Target, UPF0102 protein EYC71_09115 from Gammaproteobacteria (possibly a single domain): MQVMRSSGSLFENIALAHVKAQGLSLLERNFNCRFGEIDLILREGNVVVFLEVRYRKSQAFGGAMQSIGSHKRERLLKAASLFLQSRPEFARNACRFDVMAIAGSAQQPDINWQRNAFEAC

Starting minibinder, 64 residues: MTEAEKALKKYKEYKAHYKANLKYYEELKKYKKKIGFAKEMVKVFLELVKKWYRKYKKLLKKLQ

Predicted complex (target, then binder):
């Protein structure tokens, strides 16, 4: 049995527990492809949700709330598209992109969940 | 399955994706929510629909 070795995996677990408590279900975790990685892929009703989890110990400026740069947006669109193309069962689902910024500790996390966080810069 | 049938299947899949994302995009606009990702995914799937319809039509010609 492996012990979790990074704060990233720990905070992904915290993020997953949080979204499940809000009624979302997990479709895939750590989806990796040639364009990059998507931390969590979830379902909320008829919408596939691509979730990026960001963690910072200190949140002096609102932490991981920054907009996504144009190159990252392009890679994310390609990765999301590839996931959907590989799963015909989701052909009739819409999709969105969310960011969950987590600050503080694992025991007392400060969670900021931004729905539809994919904006043009 | 023939190559034309494979292309038609992909066209239909991407058309379903396009329609679902377009409906969601319009819903987001109606409720004044952020539309950026949905708008880009509509564009992505529309281009795939166009690509695979053209491929399907071209493959049908080869069968004649």
């Amino acid at each position: 049995m492996q012990v979790m070795r990074s704060s990233g995996s720990l905070f992904e677990n915290i993020a997953l527990a949080h979204v499940k408590a809000q009624g979302l279900s997990l479709l895939e975790r750590n989806f990796n492809c040639r364009f990059g990685e998507i931390d969590l892929i979830l379902r909320e009703g008829n919408v596939v949700v691509f979730l990026e989890v960001r963690y910072r110990k200190s949140q002096a400026f609102g932490g991981a709330m920054q907009s996504i740069g144009s190159h990252k947006r392009e890679r994310l669109l390609k990765a999301a598209s590839l996931f959907l193309q590989s799963r015909p069962e989701f052909a009739r689902n819409a999709c969105r992109f969310d960011v969950m910024a987590i600050a503080g500790s694992a025991q007392q996390p400060d969670i900021n969940w931004q729905r539809n966080a994919f904006e043009a810069c | 399955m023939t190559e034309a049938e494979k292309a038609l299947k992909k066209y239909k899949e991407y058309k379903a994706h396009y329609k679902a994302n377009l409906k969601y995009y319009e819903e987001l606009k109606k409720y004044k929510k952020k539309i950026g990702f949905a708008k880009e995914m509509v564009k992505v799937f529309l281009e795939l629909v166009k690509k695979w319809y053209r491929k399907y039509k071209k493959l049908l010609k080869k069968l004649q």

The site on the target comprised a helical face (Arg73, Leu77, Ser81, Leu84, Gln85), the following loop from Arg87 to Asn93, strand residues including Val47 and Ala94 to Phe97, and a loop from Asn116 to Glu119. The binder met it with two helices and their connecting loop.

All structures and effects on binding came from computation, not from experiment. Each trial made replacements in the template, meaning the best binder up to that point.

## Trial 1

The starting binder received p.His17Phe and p.Ile35Val. His17, in helix 1, had rested on target Leu84 and Ala91, while Ile35, in the loop, had grazed target Glu119. Predicted binding after these replacements improved.

Phe17 reached target Pro88 and Phe90 as well as Leu84 and Ala91, whereas Val35 made no lasting contact. The phenyl ring plausibly suited this nonpolar patch, although neither replacement was tested alone. Both entered the template.

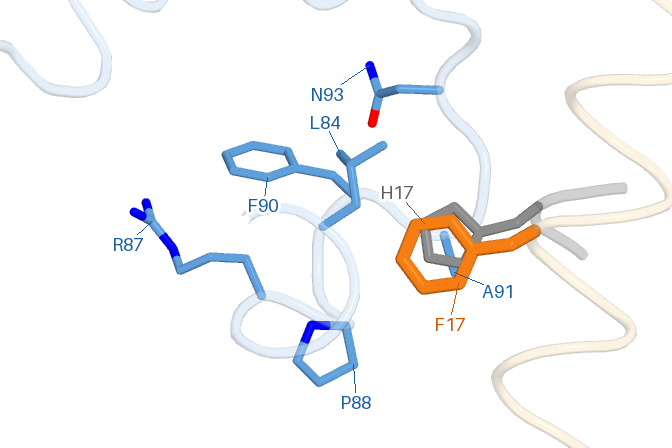
Binder p.His17Phe near target Leu84, Pro88, Phe90 and Ala91, with the old side chain gray, the new one orange and target residues blue. Here and below, any dashes link polar atoms that lie close in one sampled model; the text goes by what most predictions agree on, which may be fewer bonds.

## Trial 2

Helix 1 was changed by p.Ala16Glu and p.Phe17Tyr. Both old residues had touched target Ala91, and Phe17 also Leu84, Pro88 and Phe90. The computed outcome was a steep decline in binding, so the template was retained.

Glu16 formed a salt bridge with target Arg92. Tyr17 hydrogen-bonded to the target backbone at Leu84 and Arg87 but lost Pro88. Accommodating its hydroxyl may have cost more than those bonds returned, though Glu16 could have contributed.

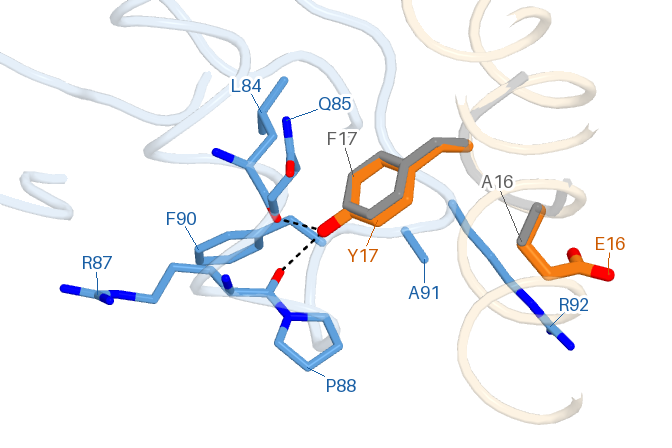
Binder p.Phe17Tyr and p.Ala16Glu with target Leu84, Arg87, Ala91 and Arg92.

## Trial 3

The single replacement p.Ala16Gly removed a methyl group that had lain against target Ala91. Modelled binding remained comparable, and the template kept Ala16.

Gly16 only brushed target Ala91 and Arg92. Binder Ala20 and Asn21 gained contacts with target Asn93 and Cys95, while binder Lys34 lost its backbone hydrogen bond to target Asn116. The methyl group appeared dispensable.

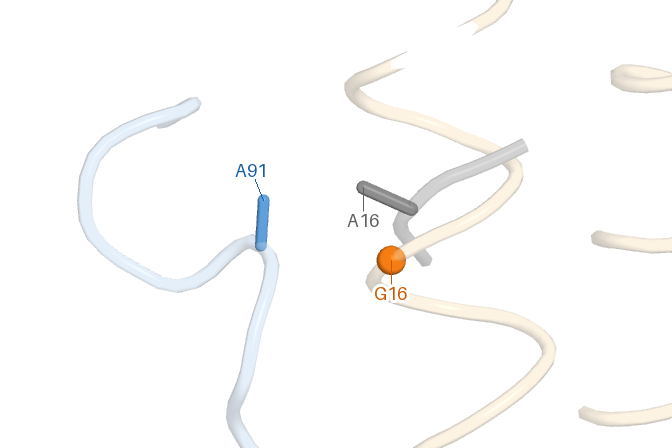
Binder p.Ala16Gly beside target Ala91.

## Trial 4

Here p.Ala16Gly, beside target Ala91, was paired with p.Phe37Leu in the loop. Phe37 had contacted target Phe50, Leu77, Cys95, Arg96, Phe97 and Phe118. The variant's predicted affinity stayed level with the template's, and it was not adopted.

Leu37 kept target Leu77, Phe97 and Phe118 and added Arg73, while Gly16 scarcely met Ala91. An aliphatic side chain apparently covered this hydrophobic patch about as well as a ring.

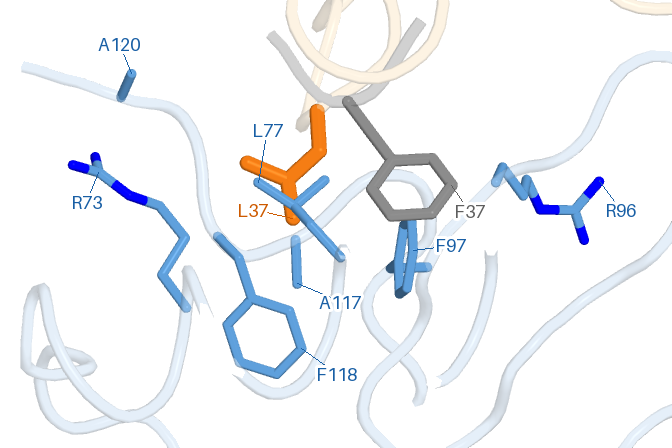
Binder p.Phe37Leu among target Arg73, Leu77, Phe97 and Phe118.

## Trial 5

The replacements p.Tyr14Phe and p.Ala16Asp altered helix 1 residues that had touched target Gln85 and Ala91, respectively. Following them, the binder was predicted to bind about as strongly as before, and the template stood.

Both contacts persisted, and Asp16 added a salt bridge to target Arg92. Charge pairs at a surface compete with water, which might explain the lack of benefit.

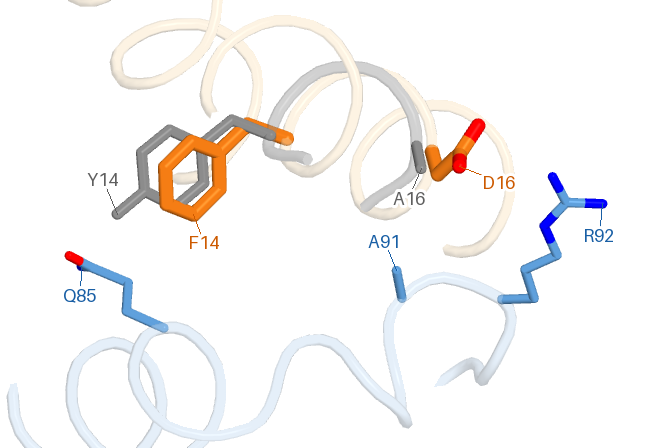
Binder p.Ala16Asp and p.Tyr14Phe with target Gln85, Ala91 and Arg92.

## Trial 6

This trial combined p.Phe17Tyr and p.Phe37Leu. Phe17 had occupied the patch around target Leu84, and Phe37 the one around target Phe97. Were the binder to take on both, the expected result would be a large loss of binding. The pair was dropped.

No reliable pose emerged. Because Leu37 had been tolerated in trial 4, Tyr17 was the likelier cause.

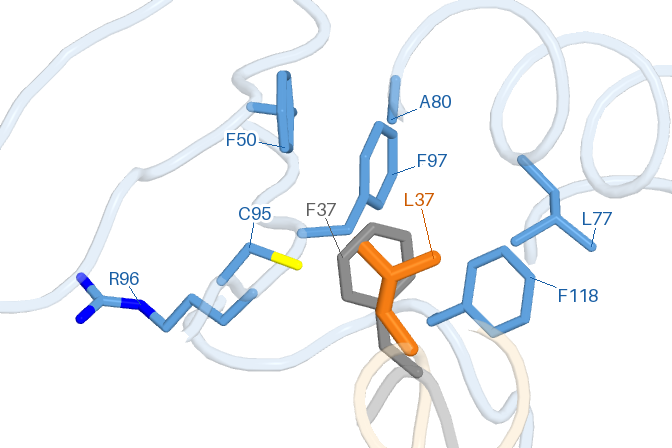
Binder p.Phe37Leu with target Phe50, Leu77, Phe97 and Phe118.

## Trial 7

In helix 2, p.Ala38Ser changed a residue with no consistent target contact. Computed binding after the replacement improved, and Ser38 joined the template.

Ser38 made no consistent contact either. Elsewhere, binder Asn21 hydrogen-bonded to the target Cys95 backbone, binder Tyr24 reached target Arg96, and binder Phe37 reached target Ala80, while the bond from binder Lys34 to target Asn116 disappeared. Serine may have acted indirectly by adjusting the neighbouring loop.

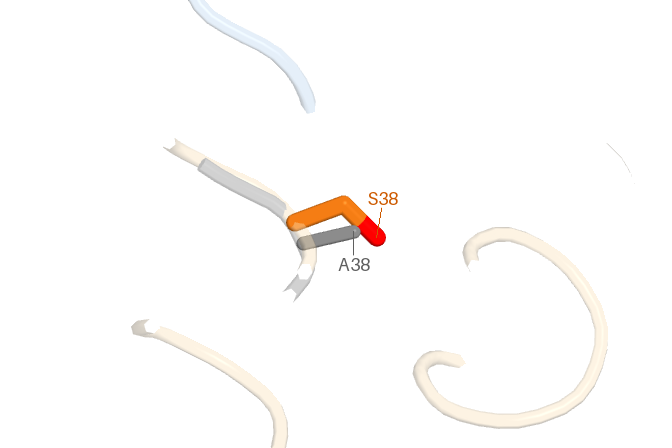
Binder p.Ala38Ser, with no target residue near enough to be drawn.

## Trial 8

The binder was given p.Phe17Tyr and p.Tyr24Ile. Phe17 had lain by target Leu84 and the following loop, and Tyr24, farther along helix 1, across target Val47, Ala94 and Arg96. The predicted outcome was a sharp decline in binding, and neither was kept.

The variant could not be placed with confidence. Tyr17 was again suspect, but losing the broad ring of Tyr24 from the target strands may also have mattered.

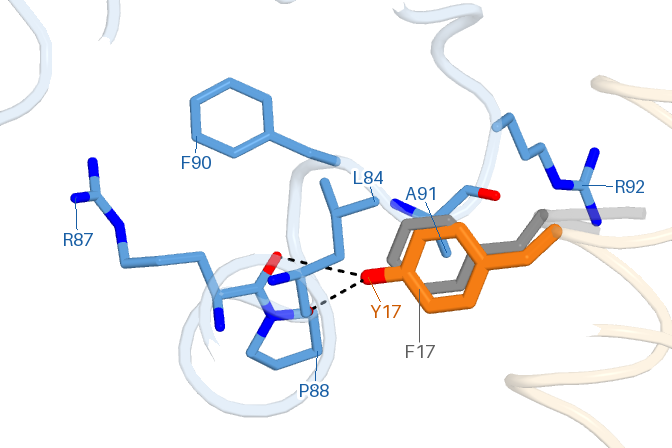
Binder p.Phe17Tyr near target Leu84, Pro88, Phe90 and Ala91.

## Trial 9

The replacements were p.Phe17Leu, at the target Leu84 patch, and p.Met41Lys in helix 2. Met41 had touched target Leu77, Ser81 and Cys95. Modelled binding deteriorated severely, leaving the template unchanged.

There was no dependable pose to inspect. Putting a charge into the largely nonpolar surroundings of Met41 was a plausible cause, which could not be separated from any effect of Leu17.

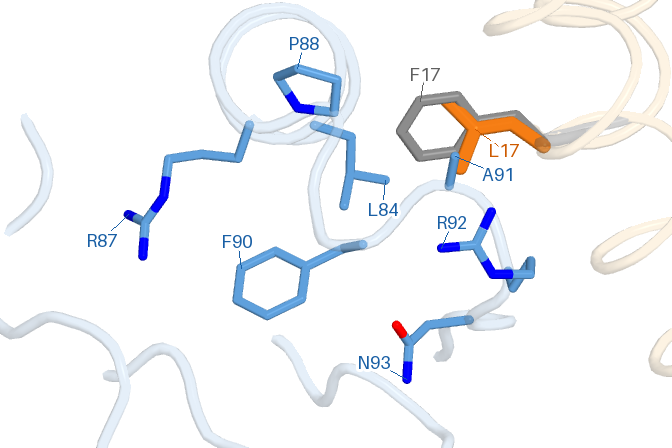
Binder p.Phe17Leu, overlaid on the template's pose, near target Leu84, Phe90 and Ala91.

## Trial 10

Helix 1 received p.Phe17Arg and p.Leu28Met. Phe17 had contacted target Leu84, Pro88, Phe90 and Ala91, while Leu28 had just reached target Asn116. The variant's predicted affinity sank below the template's, and it was set aside.

Arg17 hydrogen-bonded to the target backbone at Leu84 and Arg87, as tyrosine had, but packed only against Ala91. Met28 had no stable partner. A long side chain with a polar tip seemed a poor match at position 17.

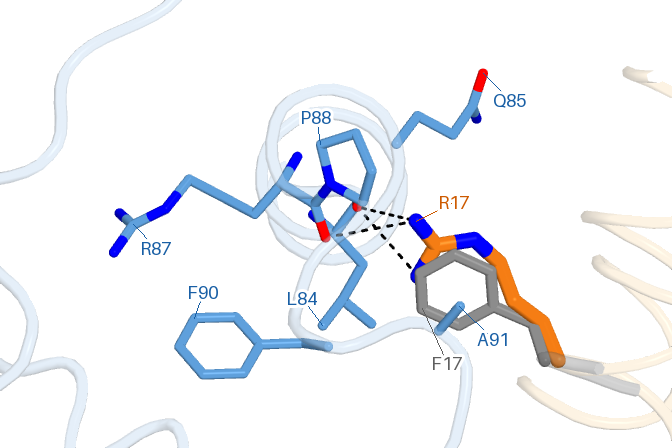
Binder p.Phe17Arg with target Leu84, Arg87 and Ala91.

## Trial 11

In helix 2, p.Phe45Asn and p.Leu48Phe replaced residues that had leaned on target Leu84 and Gln85, respectively. Following this, the binder was expected to bind far more weakly, and both were discarded.

The pose was uncertain. Asn45 may have left target Leu84 without hydrophobic cover, or the bulkier Phe48 may have crowded the target helix.

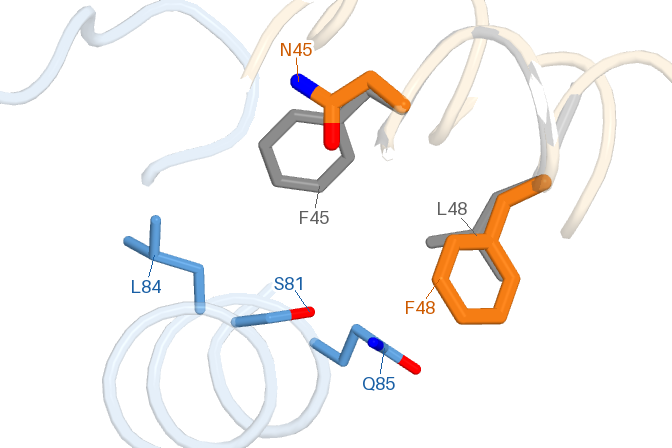
Binder p.Leu48Phe and p.Phe45Asn, overlaid on the template's pose, with target Ser81, Leu84 and Gln85.

## Trial 12

The replacement p.Ala16Gly, against target Ala91, recurred on the template carrying Ser38. Were the binder to adopt it, predicted binding would be essentially unchanged. Ala16 stayed.

Gly16 skimmed target Ala91 and Arg92. Binder Asn21 gained a hydrogen bond to the target Asn93 backbone, and binder Gly36 lost one to target Glu119. As in trial 3, the methyl group seemed to add little.

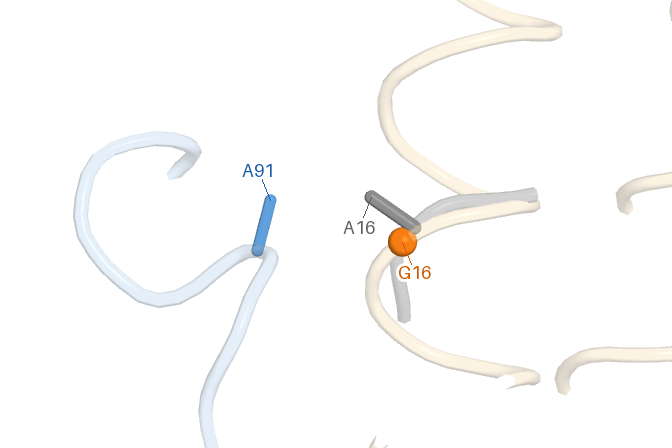
Binder p.Ala16Gly next to target Ala91.

## Trial 13

This trial introduced p.Phe17Asn and p.Leu28Ile. Phe17 had covered the target Leu84 patch and shared a backbone hydrogen bond with target Ala91, and Leu28 had grazed target Asn116. Computed binding afterwards was about the same, and the template was kept.

Asn17 retained only the packing and backbone bond with target Ala91, while Ile28 still grazed Asn116. The contacts did not explain why so much lost packing was tolerated, but a ring at position 17 was evidently not essential.

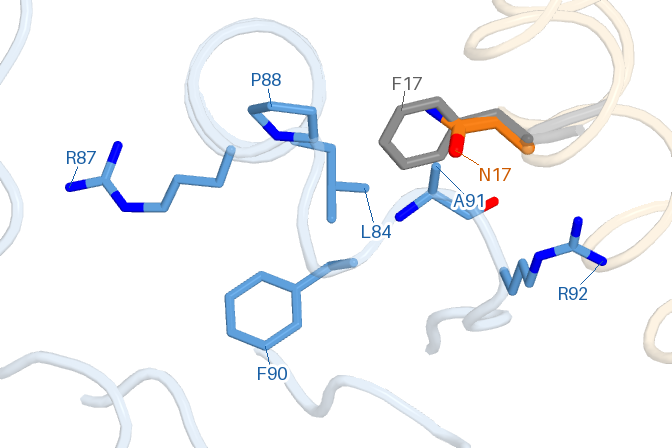
Binder p.Phe17Asn near target Leu84, Phe90 and Ala91.

## Trial 14

The binder was changed by p.Glu27Asn and p.Phe37Leu. Glu27, in helix 1, had lacked a regular target partner, whereas Phe37 had sat among target residues including Phe50, Leu77, Phe97 and Phe118. The predicted outcome was an improvement in binding, and both replacements entered the template.

Leu37 touched target Arg73, Leu77, Phe97 and Phe118, and Asn27 still had no partner. Binder Tyr24 and Lys34 gained hydrogen bonds to target Asn116, and binder Val35 met target Glu119. Binder Phe17 and Met41 lost target Pro88 and Ser81, respectively. Since Leu37 had brought no gain in trial 4, the benefit may have come from Asn27 or from the combination on this newer template.

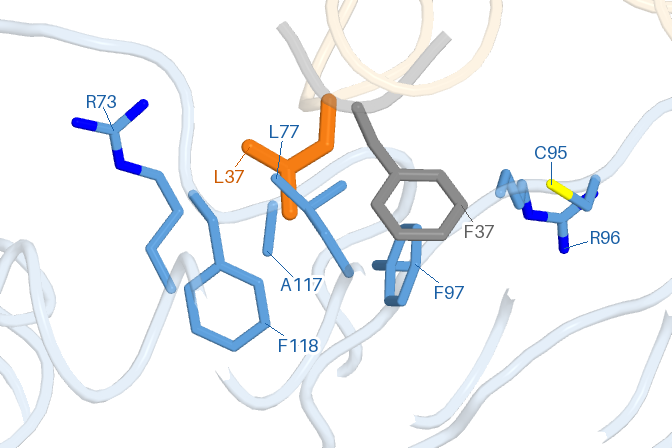
Binder p.Phe37Leu against target Arg73, Leu77, Phe97 and Phe118.

## Trial 15

The replacements p.Leu37Lys and p.Met41Ser altered two residues that had both rested on target Leu77 and Phe97. Modelled binding deteriorated greatly, and the template stood.

No trustworthy pose was obtained. A charged side chain and a small polar one probably could not supply the hydrophobic packing of the old pair, though their separate effects were unknown.

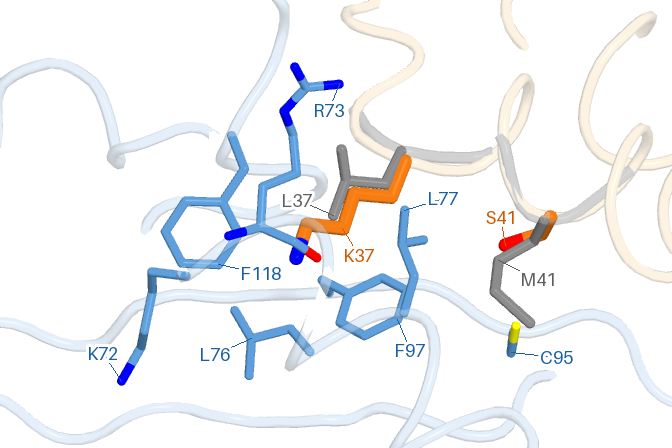
Binder p.Leu37Lys and p.Met41Ser, overlaid on the template's pose, with target Leu77, Cys95, Phe97 and Phe118.

## Trial 16

Helix 1 took p.Ala20Glu and p.Asn21Asp. Ala20 had touched target Arg92 and Asn93, while Asn21 had touched target Ala94 and hydrogen-bonded to the Cys95 backbone. The variant's predicted affinity fell far below the template's, and it was rejected.

Its placement was unresolved. The aspartate side chain cannot donate a hydrogen bond as asparagine can, so the link to the target strand may have broken. Glu20 may also have been too large.

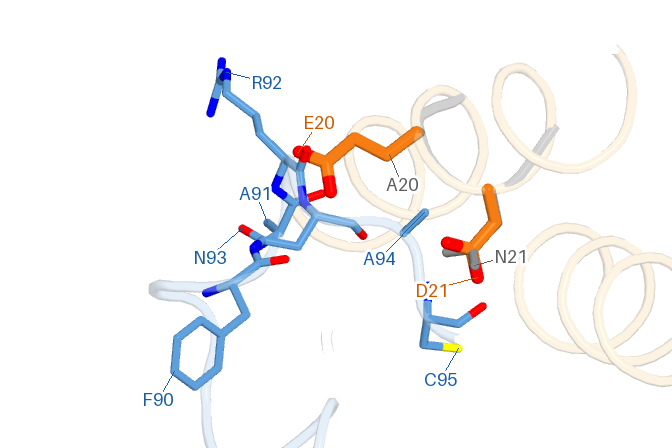
Binder p.Ala20Glu and p.Asn21Asp, overlaid on the template's pose, along target Arg92 to Cys95.

## Trial 17

Here p.Tyr24Glu accompanied p.Met41Phe. Tyr24 had covered target Val47, Ala94 and Arg96 and hydrogen-bonded to Asn116, and Met41 had contacted target Leu77, Cys95 and Phe97. Following the replacements, the binder was predicted to bind much more weakly. Neither was carried forward.

The binder adopted a different pose, with Glu24 lacking any persistent contact and Phe41 against target Ala80, Ser81, Leu84 and Cys95. Either the lost ring at 24 or the added bulk at 41 could have driven the shift.

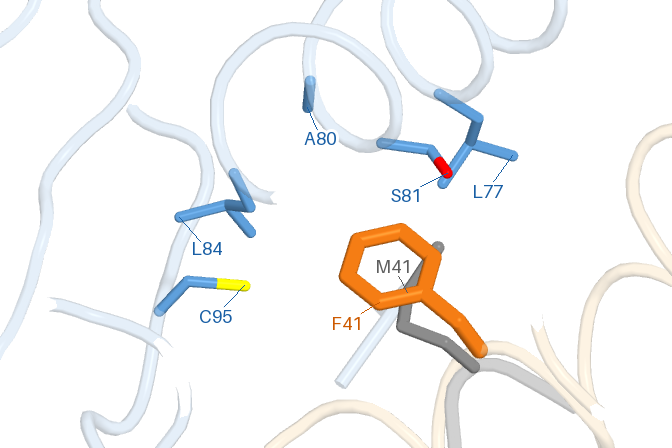
Binder p.Met41Phe, with the template overlaid on the new pose, near target Ala80, Ser81, Leu84 and Cys95.

## Trial 18

The replacements p.Ala20Gln and p.Asn21Asp changed the pair that had run along target Arg92 to Cys95. Were the binder to take them on, the computed result would be a heavy loss of binding. The template was retained.

Again no pose was convincing. A neutral residue at 20 fared much as glutamate had, which pointed to the shared Asp21 without excluding crowding at 20.

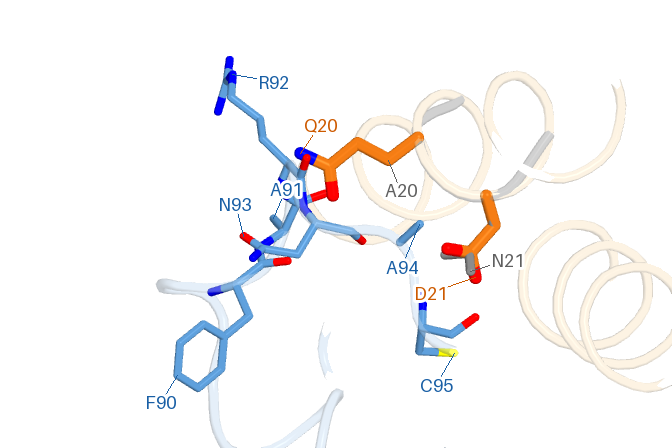
Binder p.Ala20Gln and p.Asn21Asp, overlaid on the template's pose, beside target Arg92, Asn93, Ala94 and Cys95.

## Trial 19

This trial paired p.Phe17Tyr with p.Phe45Gln. Both phenylalanines had pressed on target Leu84, and Phe17 also on target Phe90 and Ala91. Predicted binding afterwards was reduced, and the variant was not kept.

Tyr17 again hydrogen-bonded to the target backbone at Leu84 and Arg87. Gln45 exchanged packing on target Leu84 for a hydrogen bond to Ser81. Binder Glu13 and Leu48 lost target Pro88 and Gln85, while binder Val44 gained target Leu77. The added polar bonds apparently did not repay the lost packing.

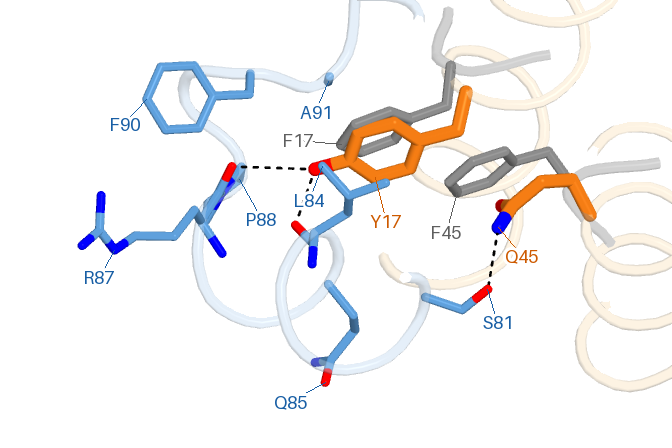
Binder p.Phe17Tyr and p.Phe45Gln with target Ser81, Leu84 and Arg87.

## The resulting design

The best design overall was the template from trial 14: MTEAEKALKKYKEYKAFYKANLKYYENLKKYKKKVGLSKEMVKVFLELVKKWYRKYKKLLKKLQ

It carried p.His17Phe, p.Glu27Asn, p.Ile35Val, p.Phe37Leu and p.Ala38Ser. Its predicted binding was far better than the starting binder's, and its interface was modelled with confidence.

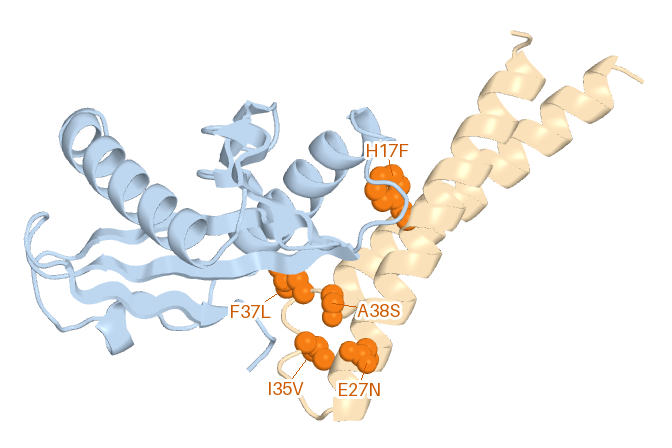
The whole final complex, with the target pale blue, the binder pale orange and side chains that differ from the start as orange spheres.

The predictions favored hydrophobic cover for two target patches: binder Phe17 and Phe45 around target Leu84, and binder Leu37 and Met41 around target Leu77 and Phe97. Phenylalanine also served at 37, and asparagine was tolerated at 17. Along the target strands and adjoining loop, they favored a binder with a small Ala20, an Asn21 amide bonded to the target Cys95 backbone, and an aromatic Tyr24. Binder position 16 accepted glycine or aspartate, and Ser38 helped without a direct contact.

The predictions disfavored binders with tyrosine or arginine at 17, charged or polar residues at 37, 41 or 45, aspartate at 21 beside a larger residue at 20, or glutamate at 24 together with phenylalanine at 41. These cautions all came from paired replacements, so the share of each residue remained an inference. In general, the predictions favored preserving nonpolar packing over trading it for new hydrogen bonds or salt bridges.